Biochemist: The target is a bacterial anti-sigma factor antagonist, with this sequence: MMFSKTVEGDAIRIEISGQLDSMTAPELRPSFEALLQENPKRIVLDLSGLRLIDSSGVGAIVSLFKQVRAAGGAFEVVGVQGQPRSIFQVLRLDRVFNIA

The starting binder is a nanobody: QVQLQESGGGLVMTGGSLRLSCAVSGRTSNILVLAWFRQAPGKEREFVSGMGLASGKTYSADSVKDRFTISRDKTKNTVYLQMNSLKPEDTAVYYCAASKNLSVDRNTDPAIYNYWGQGTQVTVSS

In silico complex, binder last:
């Protein structure tokens, strides 16, 4: 699992690649907490490099989404493919994140 | 963009201590990891110690974990390497490095580090 953050104008772009599961999702929590303290106006979550996700990984993303939206920020997910896309479709998150 | 400048190297006797400093400047908002690497003559650059900036979590190579401590002064934008109980095999050029990537399984790989200092020489004599 690899995570990066880039400020792009009025948005913050987050990239997650590799596997996001019960072993790796806890490693993101401090970075997500730091991000939320910035009160971001817009988040773009790029999952194009994400190959595998489980319920722990989904929970981490949903939690971040809810907190950003509750604070009035915009949140979108891009690039999701493969197994993660199938998981999002089964959980009906493709409409929540506006995934094609 | 991001500039790293090491200092504090020098000559020290076996069993002695030394503290290295790395001043971090430039566009640092995307930096997620700071680390120290070292390179002895004729050897590959190797990981020494690192820190995740959001978590404050530190990690060190097994060969130094009981003797070297990485720390950060957030107000001065400076990272330190406290080196105790120095041995001749610790002789090397020490490099400060920074990464825009947080990696769970590659955090000791020099390839994930985007920015490097010029290095500071540490020599441990018998």
């Amino acid at each position: 699992m690899m995570f990066s953050k880039t400020v792009e104008g009025d948005a913050i772009r987050i990239e997650i690649s590799g596997q996001l599961d019960s072993m790796t999702a806890p490693e993101l929590r401090p970075s997500f907490e730091a991000l939320l303290q910035e009160n971001p106006k817009r988040i773009v979550l790029d999952l194009s490099g994400l190959r595998l996700i489980d319920s722990s990984g989904v929970g981490a993303i949903v939690s971040l989404f809810k907190q950003v939206r509750a604070a009035g920020g915009a949140f979108e997910v891009v690039g999701v493919q493969g197994q993660p896309r199938s998981i999002f479709q089964v959980l009906r998150l493709d409409r929540v994140f506006n995934i094609a | 963009q991001v500039q790293l400048q090491e200092s504090g190297g020098g000559l020290v006797m076996t069993g002695g201590s030394l503290r290295l400093s790395c001043a971090v400047s430039g566009r640092t908002s995307n930096i997620l990891v700071l680390a120290w690497f070292r390179q002895a003559p004729g050897k590959e650059r190797e990981f020494v110690s690192g820190m995740g900036l959001a978590s404050g979590k530190t990690y060190s190579a097994d060969s130094v974990k009981d003797r070297f401590t990485i720390s950060r002064d957030k107000t001065k934008n400076t990272v330190y390497l406290q080196m105790n109980s120095l041995k001749p095999e610790d002789t090397a050029v020490y490099y400060c490095a920074a990464s825009k990537n947080l990696s769970v399984d590659r955090n000791t790989d020099p390839a994930i580090y985007n920015y490097w200092g010029q290095g500071t020489q540490v020599t441990v004599s018998s």

Where does it sit?

Structural biologist: Along the target's N-terminal strand and a neighbouring helical surface. Numbering each chain sequentially, without an antibody scheme, CDR3 pairs its backbone with target M1 and F3, and CDR1 lies further along that strand. In CDR2, A54 and S55 rest on target P30, and K57 forms a salt bridge with target E27. All structures and binding effects here are computed, not measured.

Biochemist: If N101K is the only edit to the nanobody, does binding remain the same?

Structural biologist: No, it is predicted to increase. Both side chains lie against target M2, and binder S103 now joins them there, which may explain the gain. This becomes the running best.

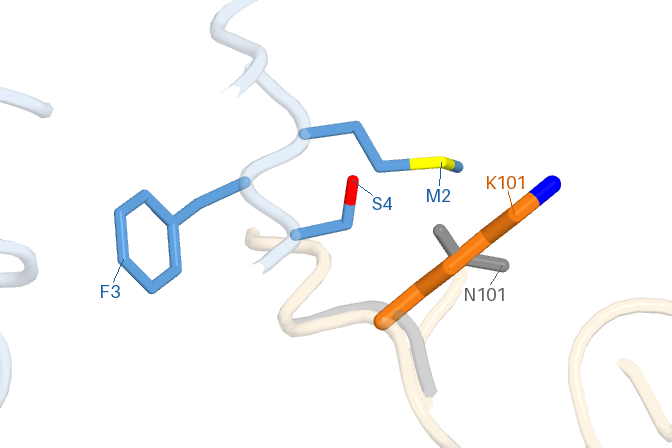
N101K beside target M2, F3 and S4, with the old side chain gray, the new one orange and target residues blue. Here and below, any dashes link polar atoms that lie close in one sampled model; some don't hold up in repeat predictions, and the text doesn't count them.

Biochemist: Tighter or looser binding after N30D with L102I?

Structural biologist: Far looser, by prediction. Binder N30 hydrogen-bonds to the backbone of target V7, while L102 pairs with and leans on target F3. The variant has no reliable placement, so neither edit can be singled out.

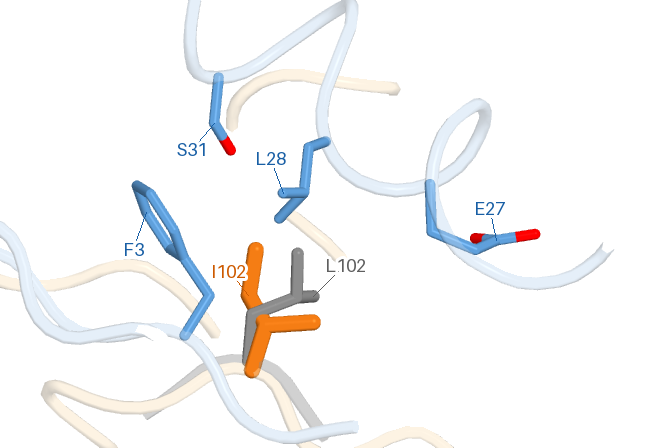
L102I near target F3, E27, L28 and S31.

Biochemist: Good or bad for binding: L102V alone?

Structural biologist: Very bad, in the model, with no convincing complex. Losing leucine's reach toward target F3 may be more than this particular design can afford. Leucine stays.

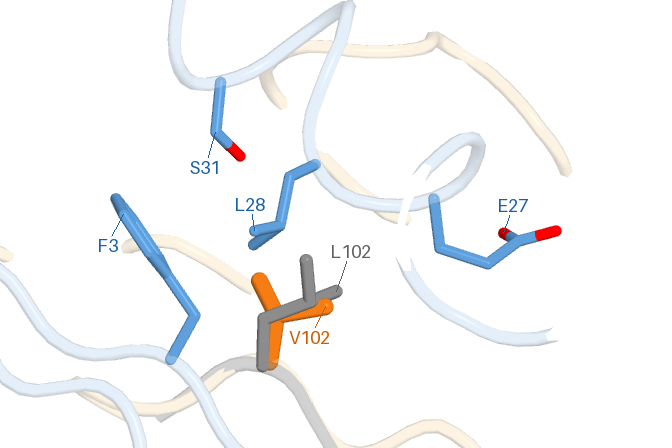
L102V near target F3, E27, L28 and S31.

Biochemist: Does the L32I variant retain less affinity than the running best?

Structural biologist: Yes, it is predicted to retain less. Both isomers touch target F3 and S4, so the contacts don't explain the loss.

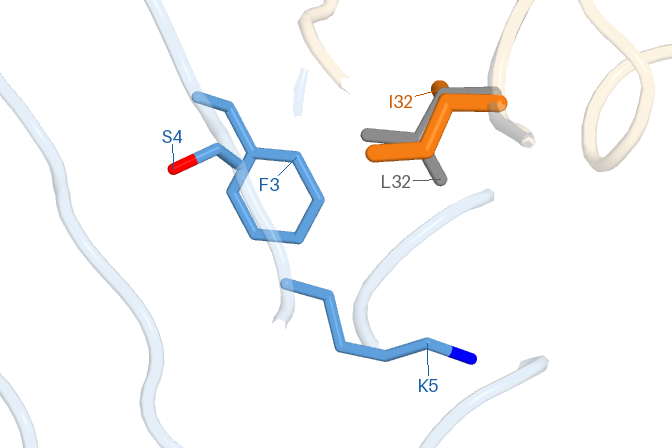
L32I beside target F3, S4 and K5.

Biochemist: Is K101H with I112L likely to gain or lose affinity?

Structural biologist: Likely neither; predicted affinity holds. Histidine meets target M2 as lysine does, and binder position 112 goes from grazing that methionine to resting on it, without evident benefit. Neither edit is kept.

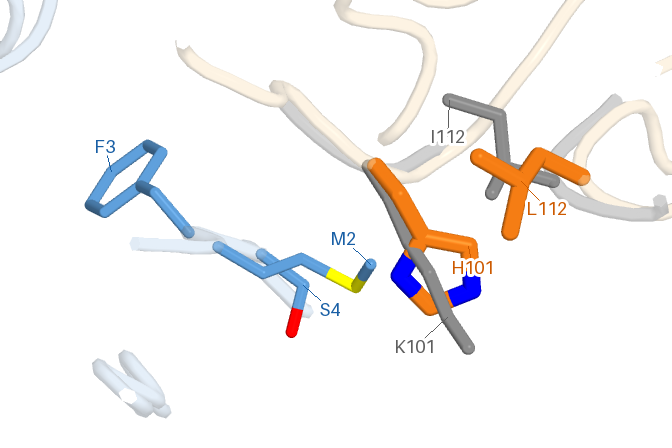
K101H and I112L near target M2, F3 and S4.

Biochemist: If S29E is the only difference from the running best, does binding remain the same?

Structural biologist: Yes, computed binding is about the same. A hydrogen bond from this residue's backbone to target K5 fades to a glancing contact, apparently at little cost. The running best is unchanged.

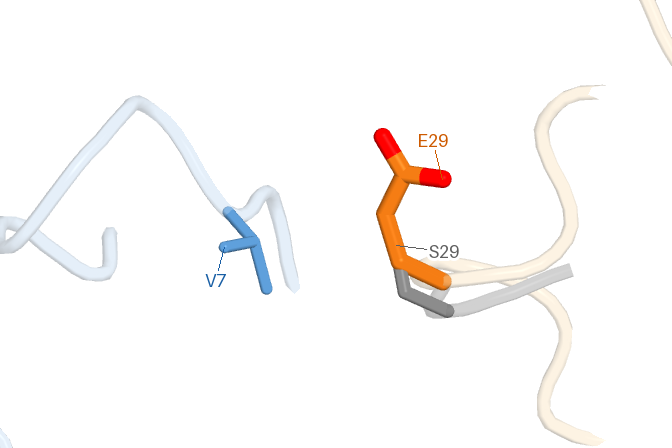
S29E near target V7.

Biochemist: Tighter or looser after a step combining S29R, K100N and L102V?

Structural biologist: Tighter, the prediction says, and all three carry forward. Binder R29 keeps the backbone bond to target K5, lies against V7 and forms a salt bridge with E38. Where binder K100 only skims the strand, N100 hydrogen-bonds to the backbone of target K5 through both its backbone and its side chain. Binder V102 still pairs with target F3 but loses the packing, and binder L32 shifts from target S4 to K5. Since L102V alone fares so badly, the new attachments plausibly compensate, though their shares can't be separated.

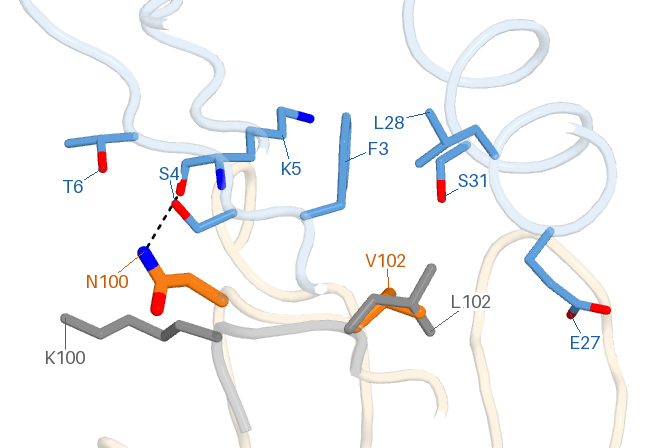
L102V and K100N with target F3 through T6, E27, L28 and S31.

Biochemist: Good or bad: K101H with V102F?

Structural biologist: Bad for predicted binding. Histidine keeps lysine's contacts with target M2 and S4 and adds a hydrogen bond to S4, while phenylalanine restores packing against target F3. These added contacts leave the loss unexplained.

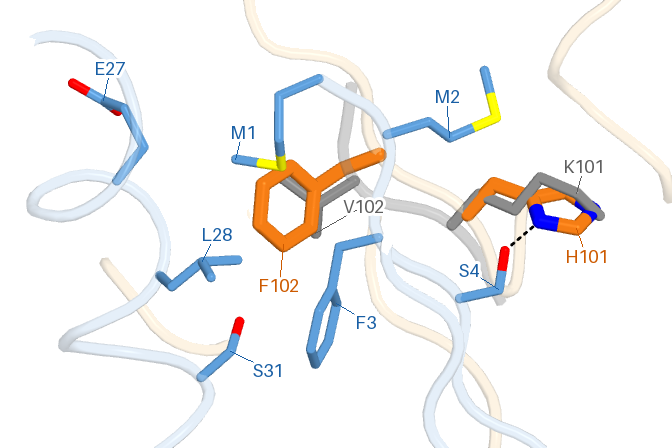
V102F and K101H with target M1 through S4, E27, L28 and S31.

Biochemist: Does the variant with S55F and N100Y retain less affinity?

Structural biologist: Yes, far less is expected, and it finds no dependable position on the target. Aromatic rings replace binder S55, beside target P30, and N100, bonded to target K5. Either might be too bulky.

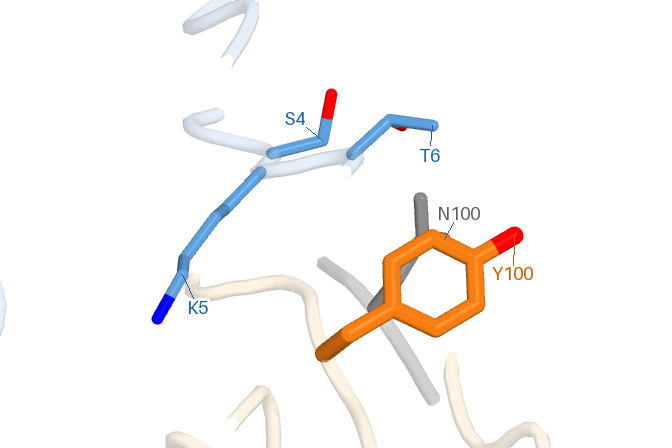
N100Y beside target S4, K5 and T6.

Biochemist: Are R29L, N100K and S103R together likely to gain or lose affinity?

Structural biologist: Likely to lose a great deal; the model can't place this variant confidently. The edits remove the side chains bonding to target E38 and K5, and put a long, charged one beside target M2. As in the lone L102V step, binder V102 lacks both R29 and N100, which fits its needing their support.

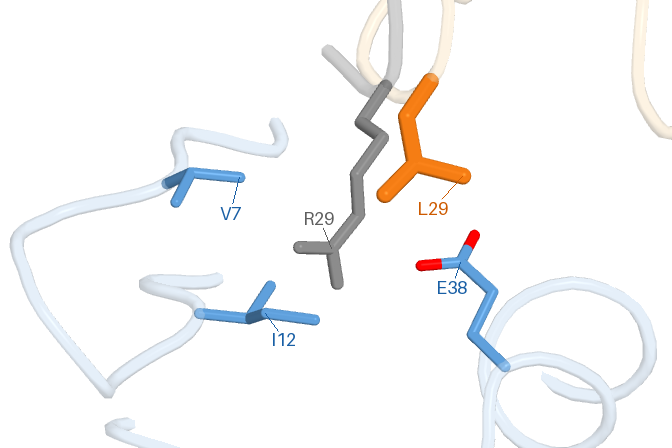
R29L near target V7, I12 and E38.

Biochemist: With only R29G and L32R changed, does binding remain the same?

Structural biologist: No, it is predicted to fall sharply, with no trustworthy structure. Glycine cannot bridge to target E38, and arginine brings charge to where binder L32 nestles against target F3 and K5. Either could be responsible.

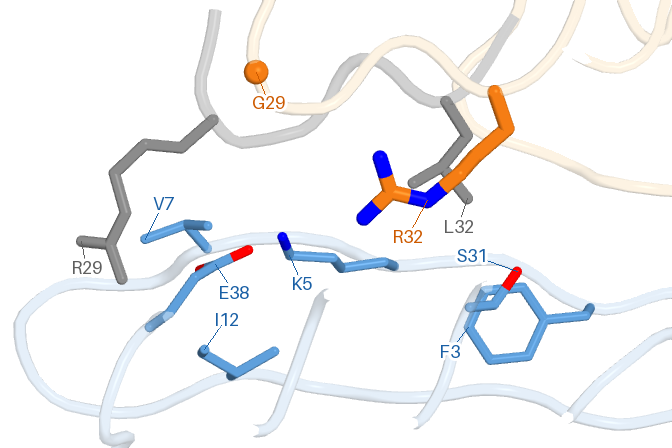
L32R and R29G with target F3, K5, V7, I12, S31 and E38.

Biochemist: Tighter or looser after S103L?

Structural biologist: Looser, as modelled. Serine and leucine both contact target M2, and binder L32 regains target S4, so the contacts offer no clear cause.

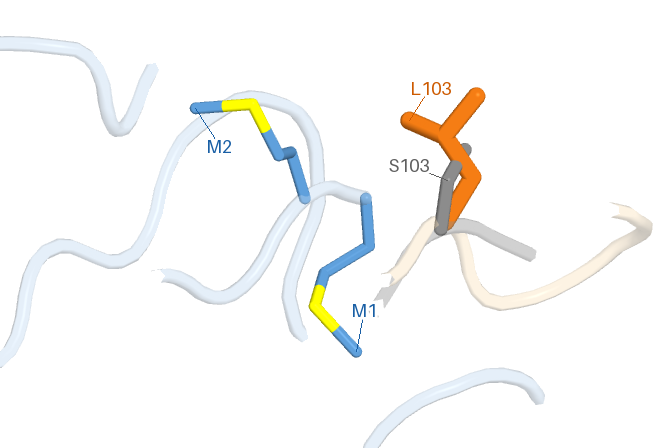
S103L beside target M1 and M2.

Biochemist: Good or bad: N100H with S103R?

Structural biologist: Very bad for computed binding. Histidine keeps the backbone pairing with target K5 but loses asparagine's side-chain hydrogen bond, while arginine touches target M2 as serine does. The missing bond is a reasonable suspect, but so is bulk at binder position 103.

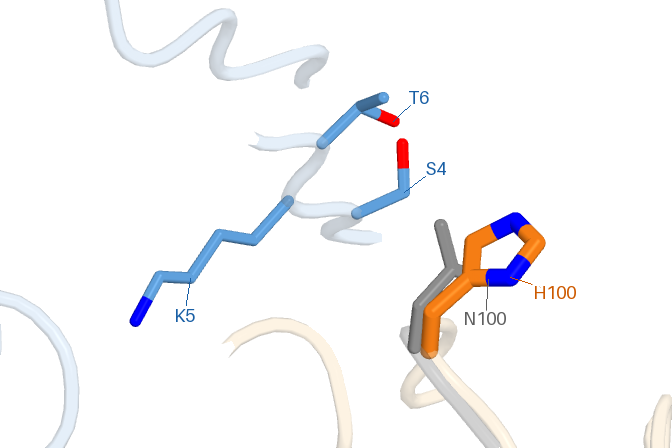
N100H beside target S4, K5 and T6.

Biochemist: Does the variant with K101T and V104L retain less affinity?

Structural biologist: No, it is predicted to hold more, and becomes the running best. Threonine stays against target M2 and hydrogen-bonds to S4, which lysine only leans on. Leucine keeps valine's backbone bond to target M1 and its contacts with M1 and E27, and its extra length reaches T24. Either edit or both may help.

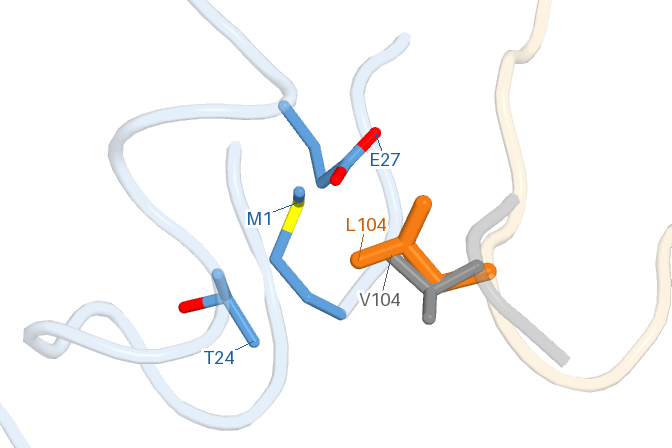
V104L among target M1, T24 and E27.

Biochemist: Is a step with S103G, R106S and I112L likely to gain or lose affinity?

Structural biologist: Likely to lose heavily, by prediction. Binder position 103 only brushes target M1 and M2 either way. Position 106 loses its faint touch on M2, while L112 settles against it. Elsewhere, binder V102 gains packing with target F3, and N30 loses its packing with target V7. Glycine might loosen CDR3, but these shifts hardly explain so large a drop.

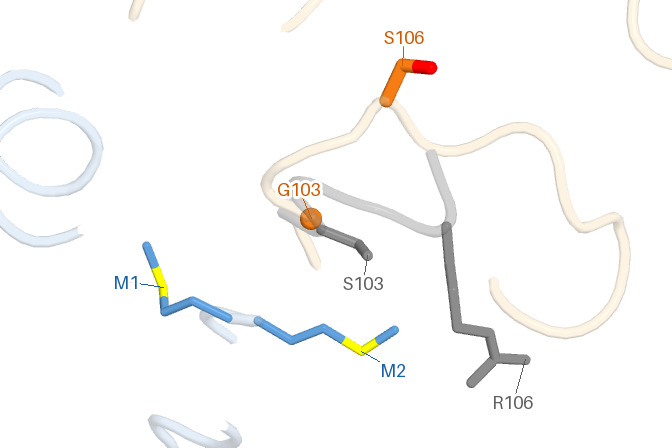
S103G and R106S near target M1 and M2.

Biochemist: If N30R and S103F are the only differences, does binding remain the same?

Structural biologist: No, a steep decrease is expected, and no credible complex emerges. Binder N30 fits against target T6 and V7 and bonds to V7's backbone, which the longer arginine may not manage. Phenylalanine also adds bulk near target M1 and M2.

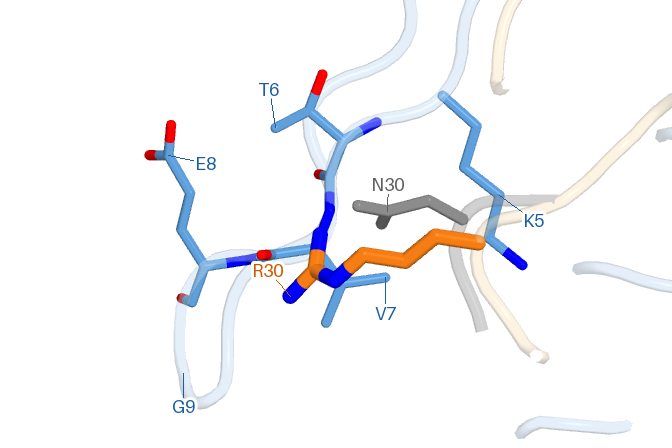
N30R, with the variant overlaid on the earlier design's pose, beside target K5 through G9.

Biochemist: Good or bad: R29L, V102F and L104V together?

Structural biologist: Bad, according to the prediction. Binder L29 keeps the backbone bond to target K5 but gives up V7 and E38, and binder V104 no longer reaches target T24. New contacts from binder F102 to target F3 and E27, and from binder A54 to target S31, apparently don't compensate.

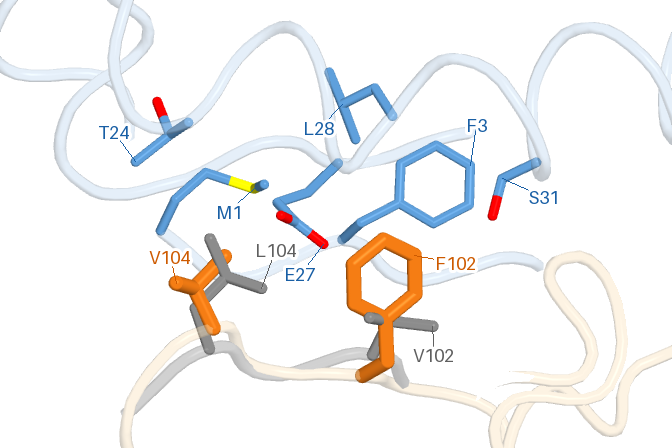
L104V and V102F with target M1, F3, T24, E27, L28 and S31.

Biochemist: Does the R29H variant retain less affinity?

Structural biologist: Yes, its predicted affinity is lower. The backbone bond to target K5 survives, but the V7 contact and E38 salt bridge go. This isolated edit suggests that arginine's length and charge matter here.

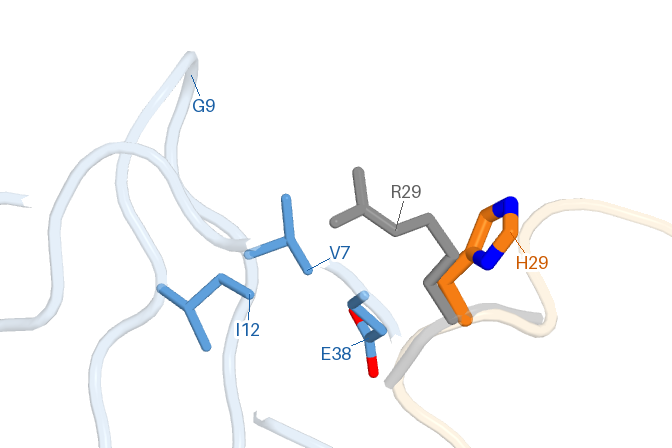
R29H near target V7, G9, I12 and E38.

Biochemist: Which design is best overall?

Structural biologist: The one carrying S29R, K100N, N101T, L102V and V104L. It is predicted to bind far better than the start, with a confidently modelled interface: QVQLQESGGGLVMTGGSLRLSCAVSGRTRNILVLAWFRQAPGKEREFVSGMGLASGKTYSADSVKDRFTISRDKTKNTVYLQMNSLKPEDTAVYYCAASNTVSLDRNTDPAIYNYWGQGTQVTVSS

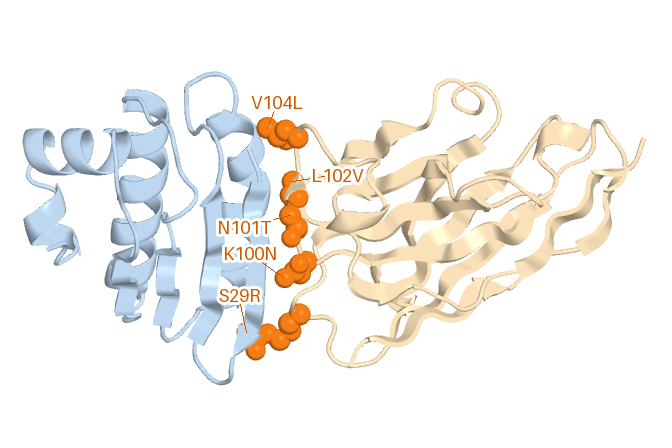
The final complex, with the target pale blue, the binder pale orange and side chains that differ from the start as orange spheres.

Biochemist: So what does this target want from a binder?

Structural biologist: The predictions favor backbone pairing along its N-terminal strand, with binder positions 100, 102 and 104 meeting target K5, F3 and M1. Around that, they favor asparagines at binder 30 and 100 to bond to the target's backbone, and a long, positive side chain at 29 to reach target E38. The preferred design also has threonine at 101 bonding to target S4, leucine at 104 reaching target T24, and leucine at 32 against target F3. Its CDR2 keeps small residues on target P30 and a lysine by target E27.

The predictions disfavor isoleucine at binder 32, histidine at 29 and leucine at 103. Every other replacement of binder S103 also loses, as does phenylalanine at 102, though always alongside other edits. Valine at 102 is favored only in designs with R29 and N100, so judge each side chain with its neighbours, and don't assume that extra contacts mean tighter predicted binding.